The target was a DUF538 domain-containing protein from flowering plants (Mesangiospermae), possibly a single domain of it. Its site was a largely hydrophobic patch of strands and loops. All structures and outcomes reported here were model predictions, not experimental results.

Target sequence: MSTTNKSAADERAGAEIVYGAEECHRQSVELLQELGFPKGVMPLQNLEECGRVRETGFVWMKQKAPYEHFFANTGTRVSYATEVTAYVEKSRMKRMTGIKSRQMFLWVPIAEMSLEEPAASKITFKTPMGIGKSFPVTAFMTDEEKNKYLLEKGN

Starting binder, 71 residues: SYTVEDYRFIALVVIYMGPDEVFEDSFNLLYRVVRREAREAKKVDLELYREYKALLRKMRRLYRKRKKAMQ

Here is the predicted structure of the unmutated complex.
């Protein structure tokens, strides 16, 4: 059975593409905010190229070397390959590639992340087989975002 | 440190997504860890202990299913 992934060049047709770490970081953060995700959920700051196909939701992010990040608020180490791809829609990234989470002695692929409706208070991450794990959104917020969020919740 | 829910997630990954060549070692390592956690829970929290015991039973059942499927 054929999929759109078999024709990667066609998959990127019509993409809006940006280059350089500063512009890629800015565009990726804007995308996350557009989709409703906290700014810290995709902590890639040394991207050399990013693309987005608005009609299909296909996105990619390229960097020169793999990157490992430690999310202190979840105690989780995550690895990002030199290329990360996904299909994005409001509150959801699916068919993600290039991302793995460290779980004890394992590197576990992450294939999807989504926000729970309607409060968007939790993010659920799923493996390719649909095994999922959820975290509060505050675990992936910047300090600024977290302070604003907690003040609104606490009052 | 890991919760029982964390261990449940990892167990499912080991059982359903773990490569065949490392499955036995990965399962045995995790099973020993979860059994140790159950013993510690028994000292201070019987409800948590029961949760760990249920997880261990589920892990054994799924282990047997996977071993049969690998034959």

In the starting design, binder helix 1 lay across target segments Q103–V108 and T127–K133, while helix 2 met target M104 and F105. Each variant was made from, and compared with, the best binder so far, the incumbent. All substitutions were in the binder.

## Variant 1: V13L

V13L enlarged a helix 1 valine that rested against target L106, V108 and I131. Per the model, binding fell relative to the incumbent. The variant could not be placed reliably on the target; leucine may have been too long for this hydrophobic space.

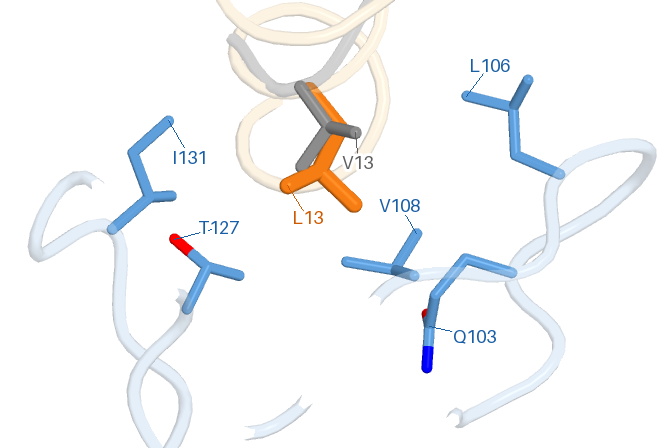
V13L near target L106, V108 and I131, with the old side chain in gray, the new in orange and target residues in blue. These views use one predicted model apiece and draw its polar contacts as dashes; only those that persist from model to model count as bonds in the text.

## Variant 2: F9I

F9I replaced a helix 1 ring that touched target Q103, T127, I131, G132 and K133. The substitution was predicted to weaken binding. No dependable pose emerged, perhaps because the smaller, branched isoleucine could not cover the strands as a flat ring did.

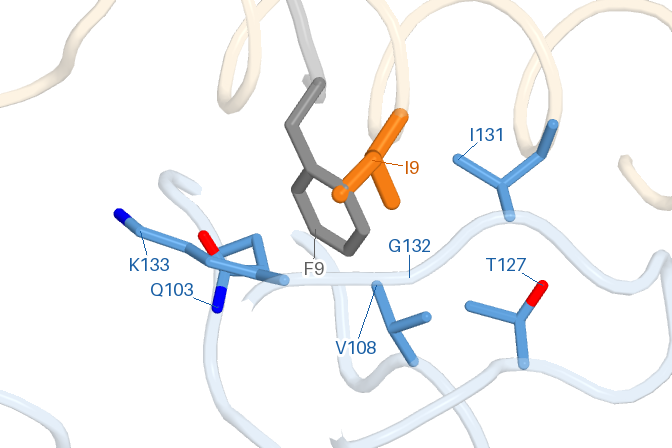
F9I with target Q103, T127, I131, G132 and K133.

## Variant 3: D6Y

D6Y removed a helix 1 salt bridge to target K133. Modelled binding was about the same, and the incumbent was kept. The tyrosine hydrogen-bonded to target Q103 and lay against Q103, M104 and K133, which plausibly offset the lost charge pair.

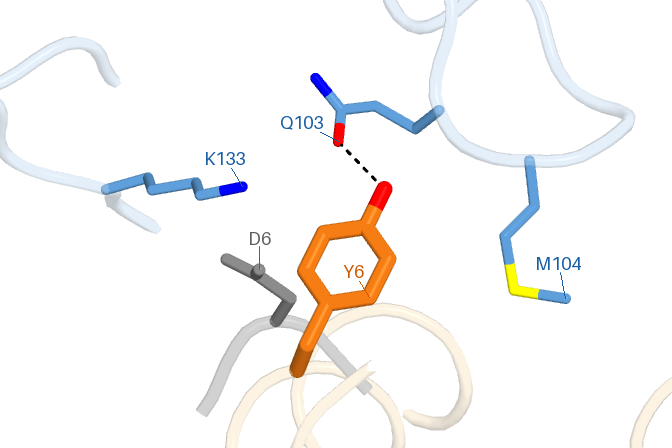
D6Y with target Q103, M104 and K133.

## Variant 4: L12G and L29F

L12G removed a helix 1 side chain touching target I131, and L29F enlarged a helix 2 contact with target F105. Computed binding moved downward. Binder F29 still met F105, but G12 only grazed I131, and binder V14 lost F105. Reduced packing and glycine's poor helix propensity may have contributed, although neither substitution was tested alone.

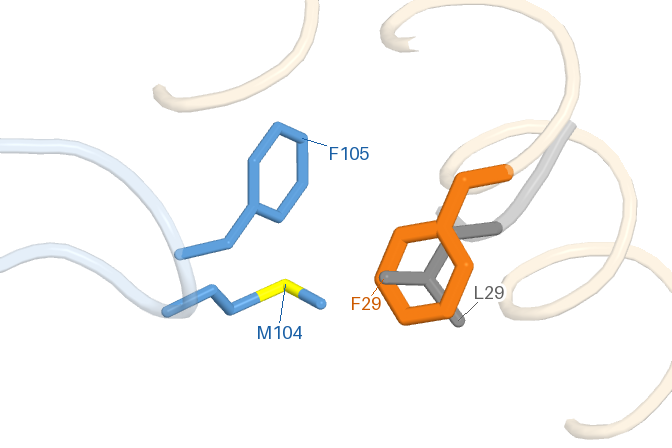
L29F with target M104 and F105.

## Variant 5: Y7S

Y7S shortened a helix 1 residue that leaned on target M104. In our computational screen, it was predicted to weaken binding. The binder's placement became uncertain. Methionine packs well against aromatic rings, and serine probably offered too little surface in exchange.

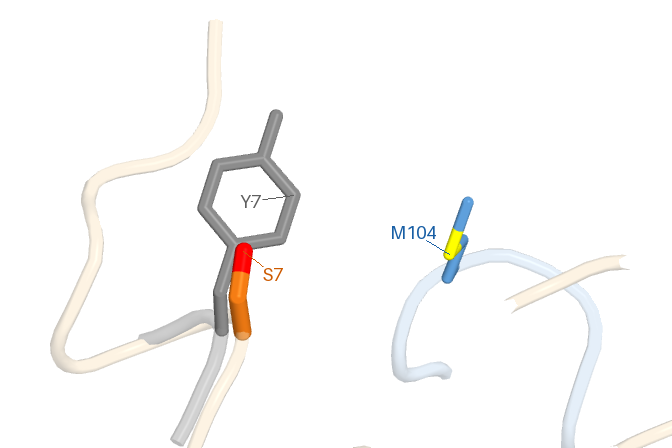
Y7S beside target M104.

## Variant 6: I10S and V14W

In helix 1, I10S altered a contact with target Q103 and M104, and V14W one with target F105. The pair weakened predicted binding and left no well-defined complex. Lost hydrophobic surface, crowding by tryptophan or both could have been responsible.

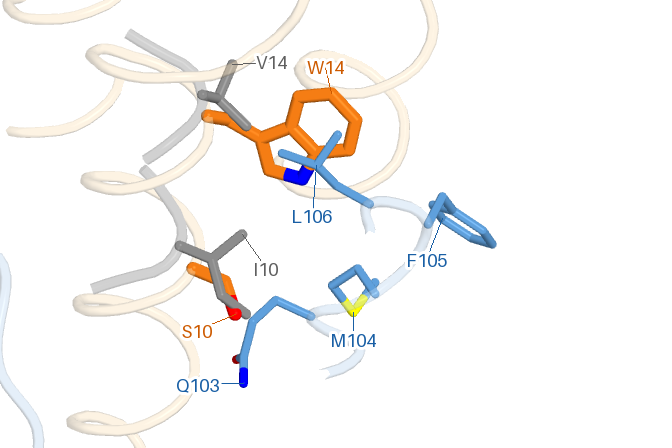
I10S and V14W with target Q103, M104, F105 and L106.

## Variant 7: F9E

F9E put a carboxylate in place of the ring spanning target Q103, T127 and I131–K133. Per the model, binding dropped sharply, and no reliable pose was found. Despite the nearby K133, the position appeared to need a broad nonpolar face, and burying a charge probably added to the cost of losing the ring.

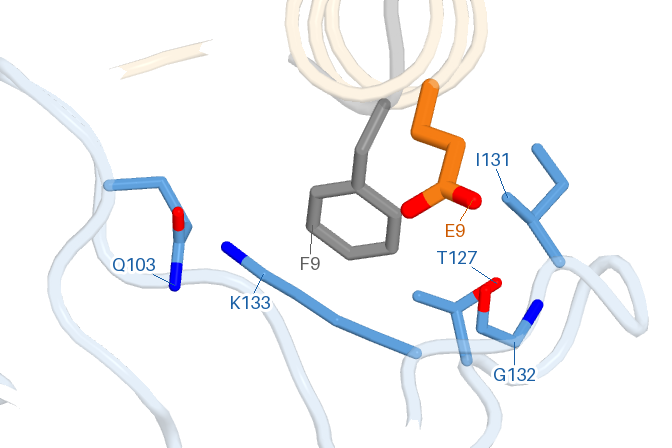
F9E with target Q103, T127, I131, G132 and K133.

## Variant 8: F9E and L30Y

F9E, at the same strand contact, was combined with L30Y, at a helix 2 leucine touching target M104. Binding was predicted to be far weaker, and the arrangement of the complex was unresolved. F9E alone had produced a large loss, so the effect of L30Y could not be judged.

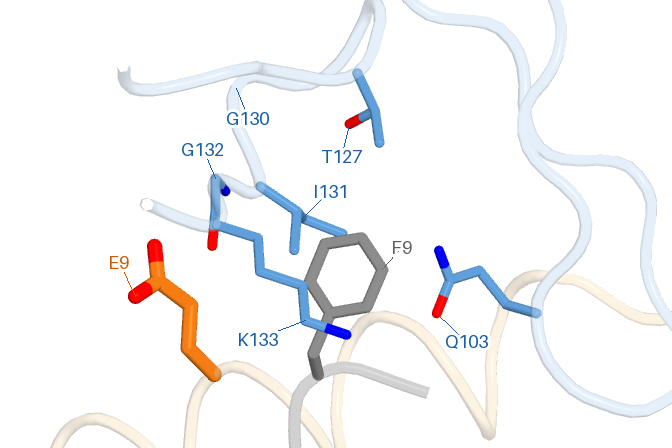
F9E, with the variant overlaid on the earlier design's pose, near target Q103, T127 and G130–K133.

## Variant 9: V33Y

V33Y enlarged a helix 2 valine that contacted target M104. It improved modelled binding and was carried forward. The tyrosine kept that contact, while binder L30 gained target F105 and binder V14 lost it. The ring may have enclosed the methionine more fully than valine had.

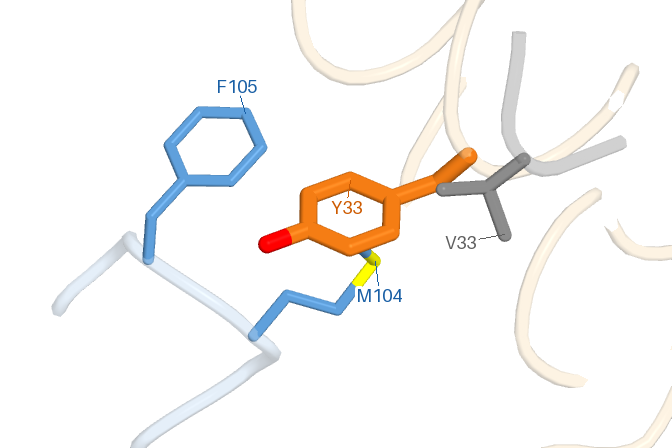
V33Y with target M104 and F105.

## Variant 10: L30F

L30F introduced a ring where leucine now touched both target M104 and F105. Relative to the incumbent, computed binding declined. Phenylalanine retained both partners, and binder V13 lost target I131. These contacts did not clearly explain the result, though the rigid ring may have fitted less well.

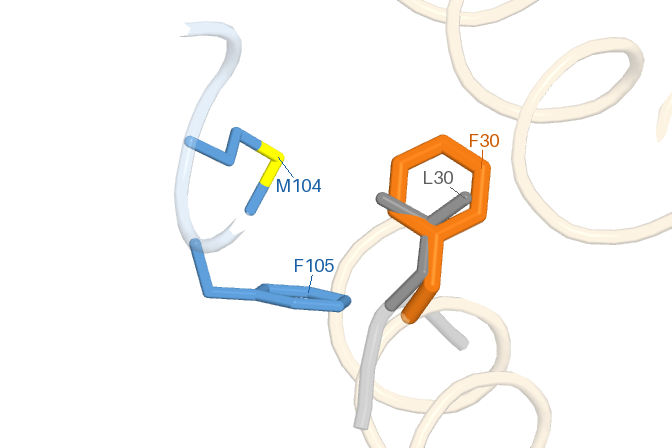
L30F with target M104 and F105.

## Variant 11: M17W

M17W replaced a helix 1 methionine lying against target T127, M129 and I131. The screen predicted weaker binding. Tryptophan touched target P109 and M129 but not T127 or I131, and binder V13 also lost I131. The indole was probably too bulky to sit where methionine had.

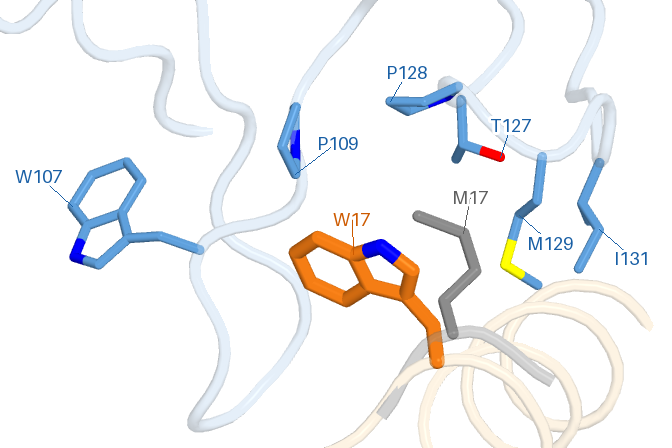
M17W with target P109, T127, M129 and I131.

## Variant 12: I10L and Y33D

I10L changed a residue touching target Q103 and M104, and Y33D removed a ring from M104. Together they weakened predicted binding. Binder L10 kept only Q103, D33 made no lasting contact, and binder Y2 and Y7 both lost M104, including Y2's hydrogen bond to its backbone. New contacts from binder Y16 to target M129 and binder M17 to target V108 apparently could not compensate. Each substitution's share was unknown.

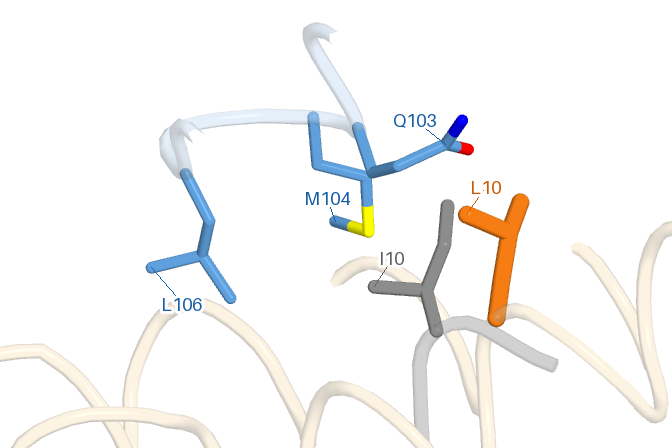
I10L with target Q103, M104 and L106.

## Variant 13: M17E

M17E placed an acid where methionine contacted target T127, M129 and I131. Per the model, binding rose, and the substitution joined V33Y in the incumbent. Glutamate preserved those contacts and added hydrogen bonds to T127 and the M129 backbone. Its methylene groups likely maintained the packing while its carboxylate found polar partners.

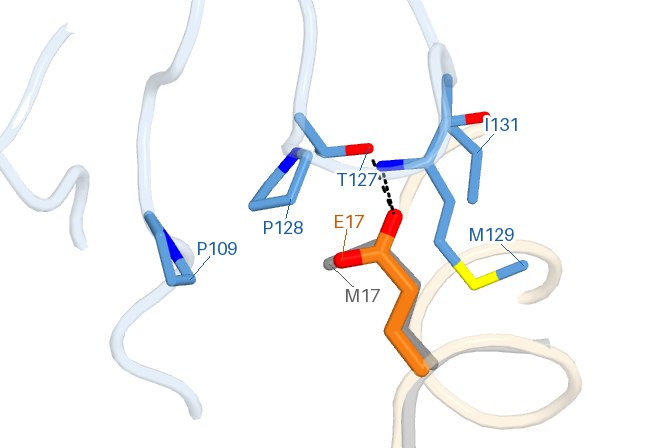
M17E with target T127, M129 and I131.

## Variant 14: E17R

E17R reversed the charge of the residue hydrogen-bonded to target T127 and the M129 backbone. It was predicted to weaken binding. Arginine only brushed target L106 and M129, consistent with a longer side chain that could not serve as a hydrogen-bond acceptor.

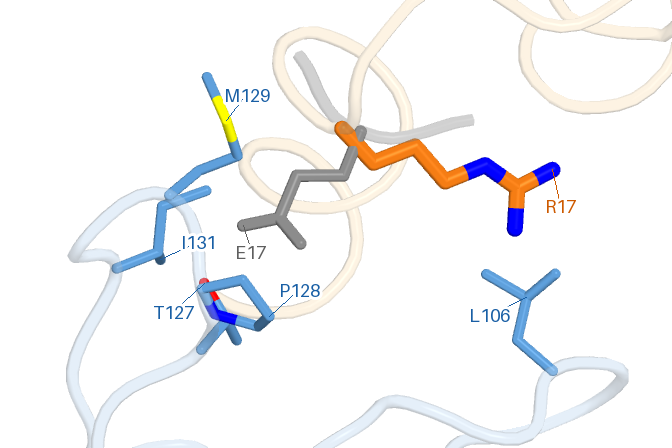
E17R with target L106, T127 and M129.

## Variant 15: E17N

E17N exchanged the same glutamate, which met target T127, M129 and I131, for a shorter, neutral amide. It greatly weakened modelled binding. Asparagine touched only M129 and formed neither hydrogen bond, suggesting that polarity without sufficient reach was inadequate. The contacts did not explain why the loss exceeded that with arginine.

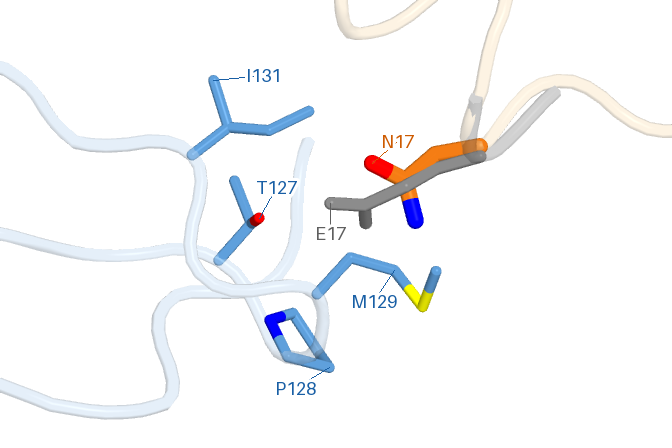
E17N with target T127, M129 and I131.

## Variant 16: G18L and V44K

G18L and V44K changed loop residues that had no persistent contact with the target. Computed binding moved upward, and both were retained. Binder L18 reached target L106, K44 stayed off the interface, and binder V13 lost target I131. The added hydrophobic contact was a plausible cause, but neither substitution was isolated.

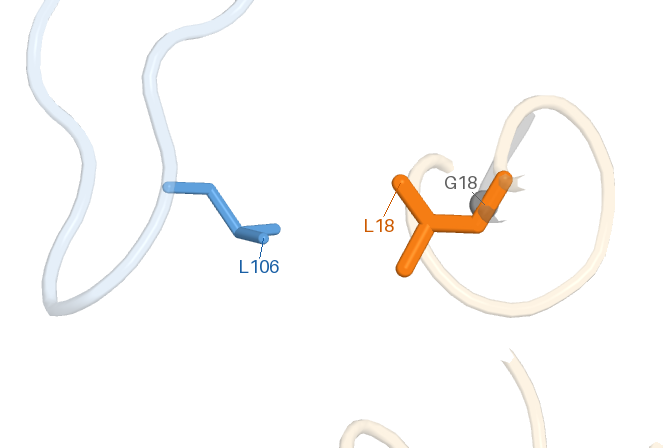
G18L beside target L106.

## Final design and interface preferences

The best design was variant 16, carrying M17E, G18L, V33Y and V44K. It was predicted to bind far better than the starting design, with a confidently modelled interface.

Final sequence: SYTVEDYRFIALVVIYELPDEVFEDSFNLLYRYVRREAREAKKKDLELYREYKALLRKMRRLYRKRKKAMQ

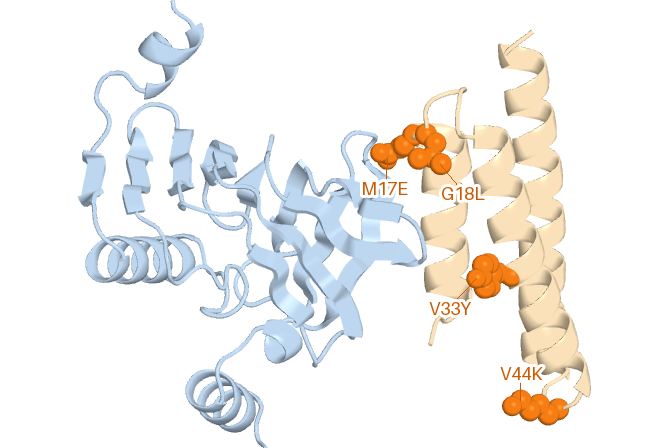
The final complex, with the target in pale blue, the binder in pale orange and side chains differing from the start as orange spheres.

The predictions favored a binder that surrounded target M104 with aromatic and aliphatic side chains (Y2, Y7, I10, L30 and Y33) and met target F105 with S26, L29 and L30. Over the strands, they favored an aromatic ring at binder position 9 and a compact valine at 13, with L12 covering target I131. Binder position 6 accepted either aspartate or tyrosine. Position 17 did best with glutamate, which could both pack and hydrogen-bond at target T127 and M129. Leucine at 18, against target L106, was favored in combination with V44K.

The predictions argued most strongly against glutamate at binder position 9 and asparagine at 17. They also disfavored shrinking the rings at 7 and 9, and adding bulk at 13, 17 or 30. The same acidic side chain thus improved predicted binding where it found hydrogen-bond partners and sharply reduced it where it displaced a broadly packed ring.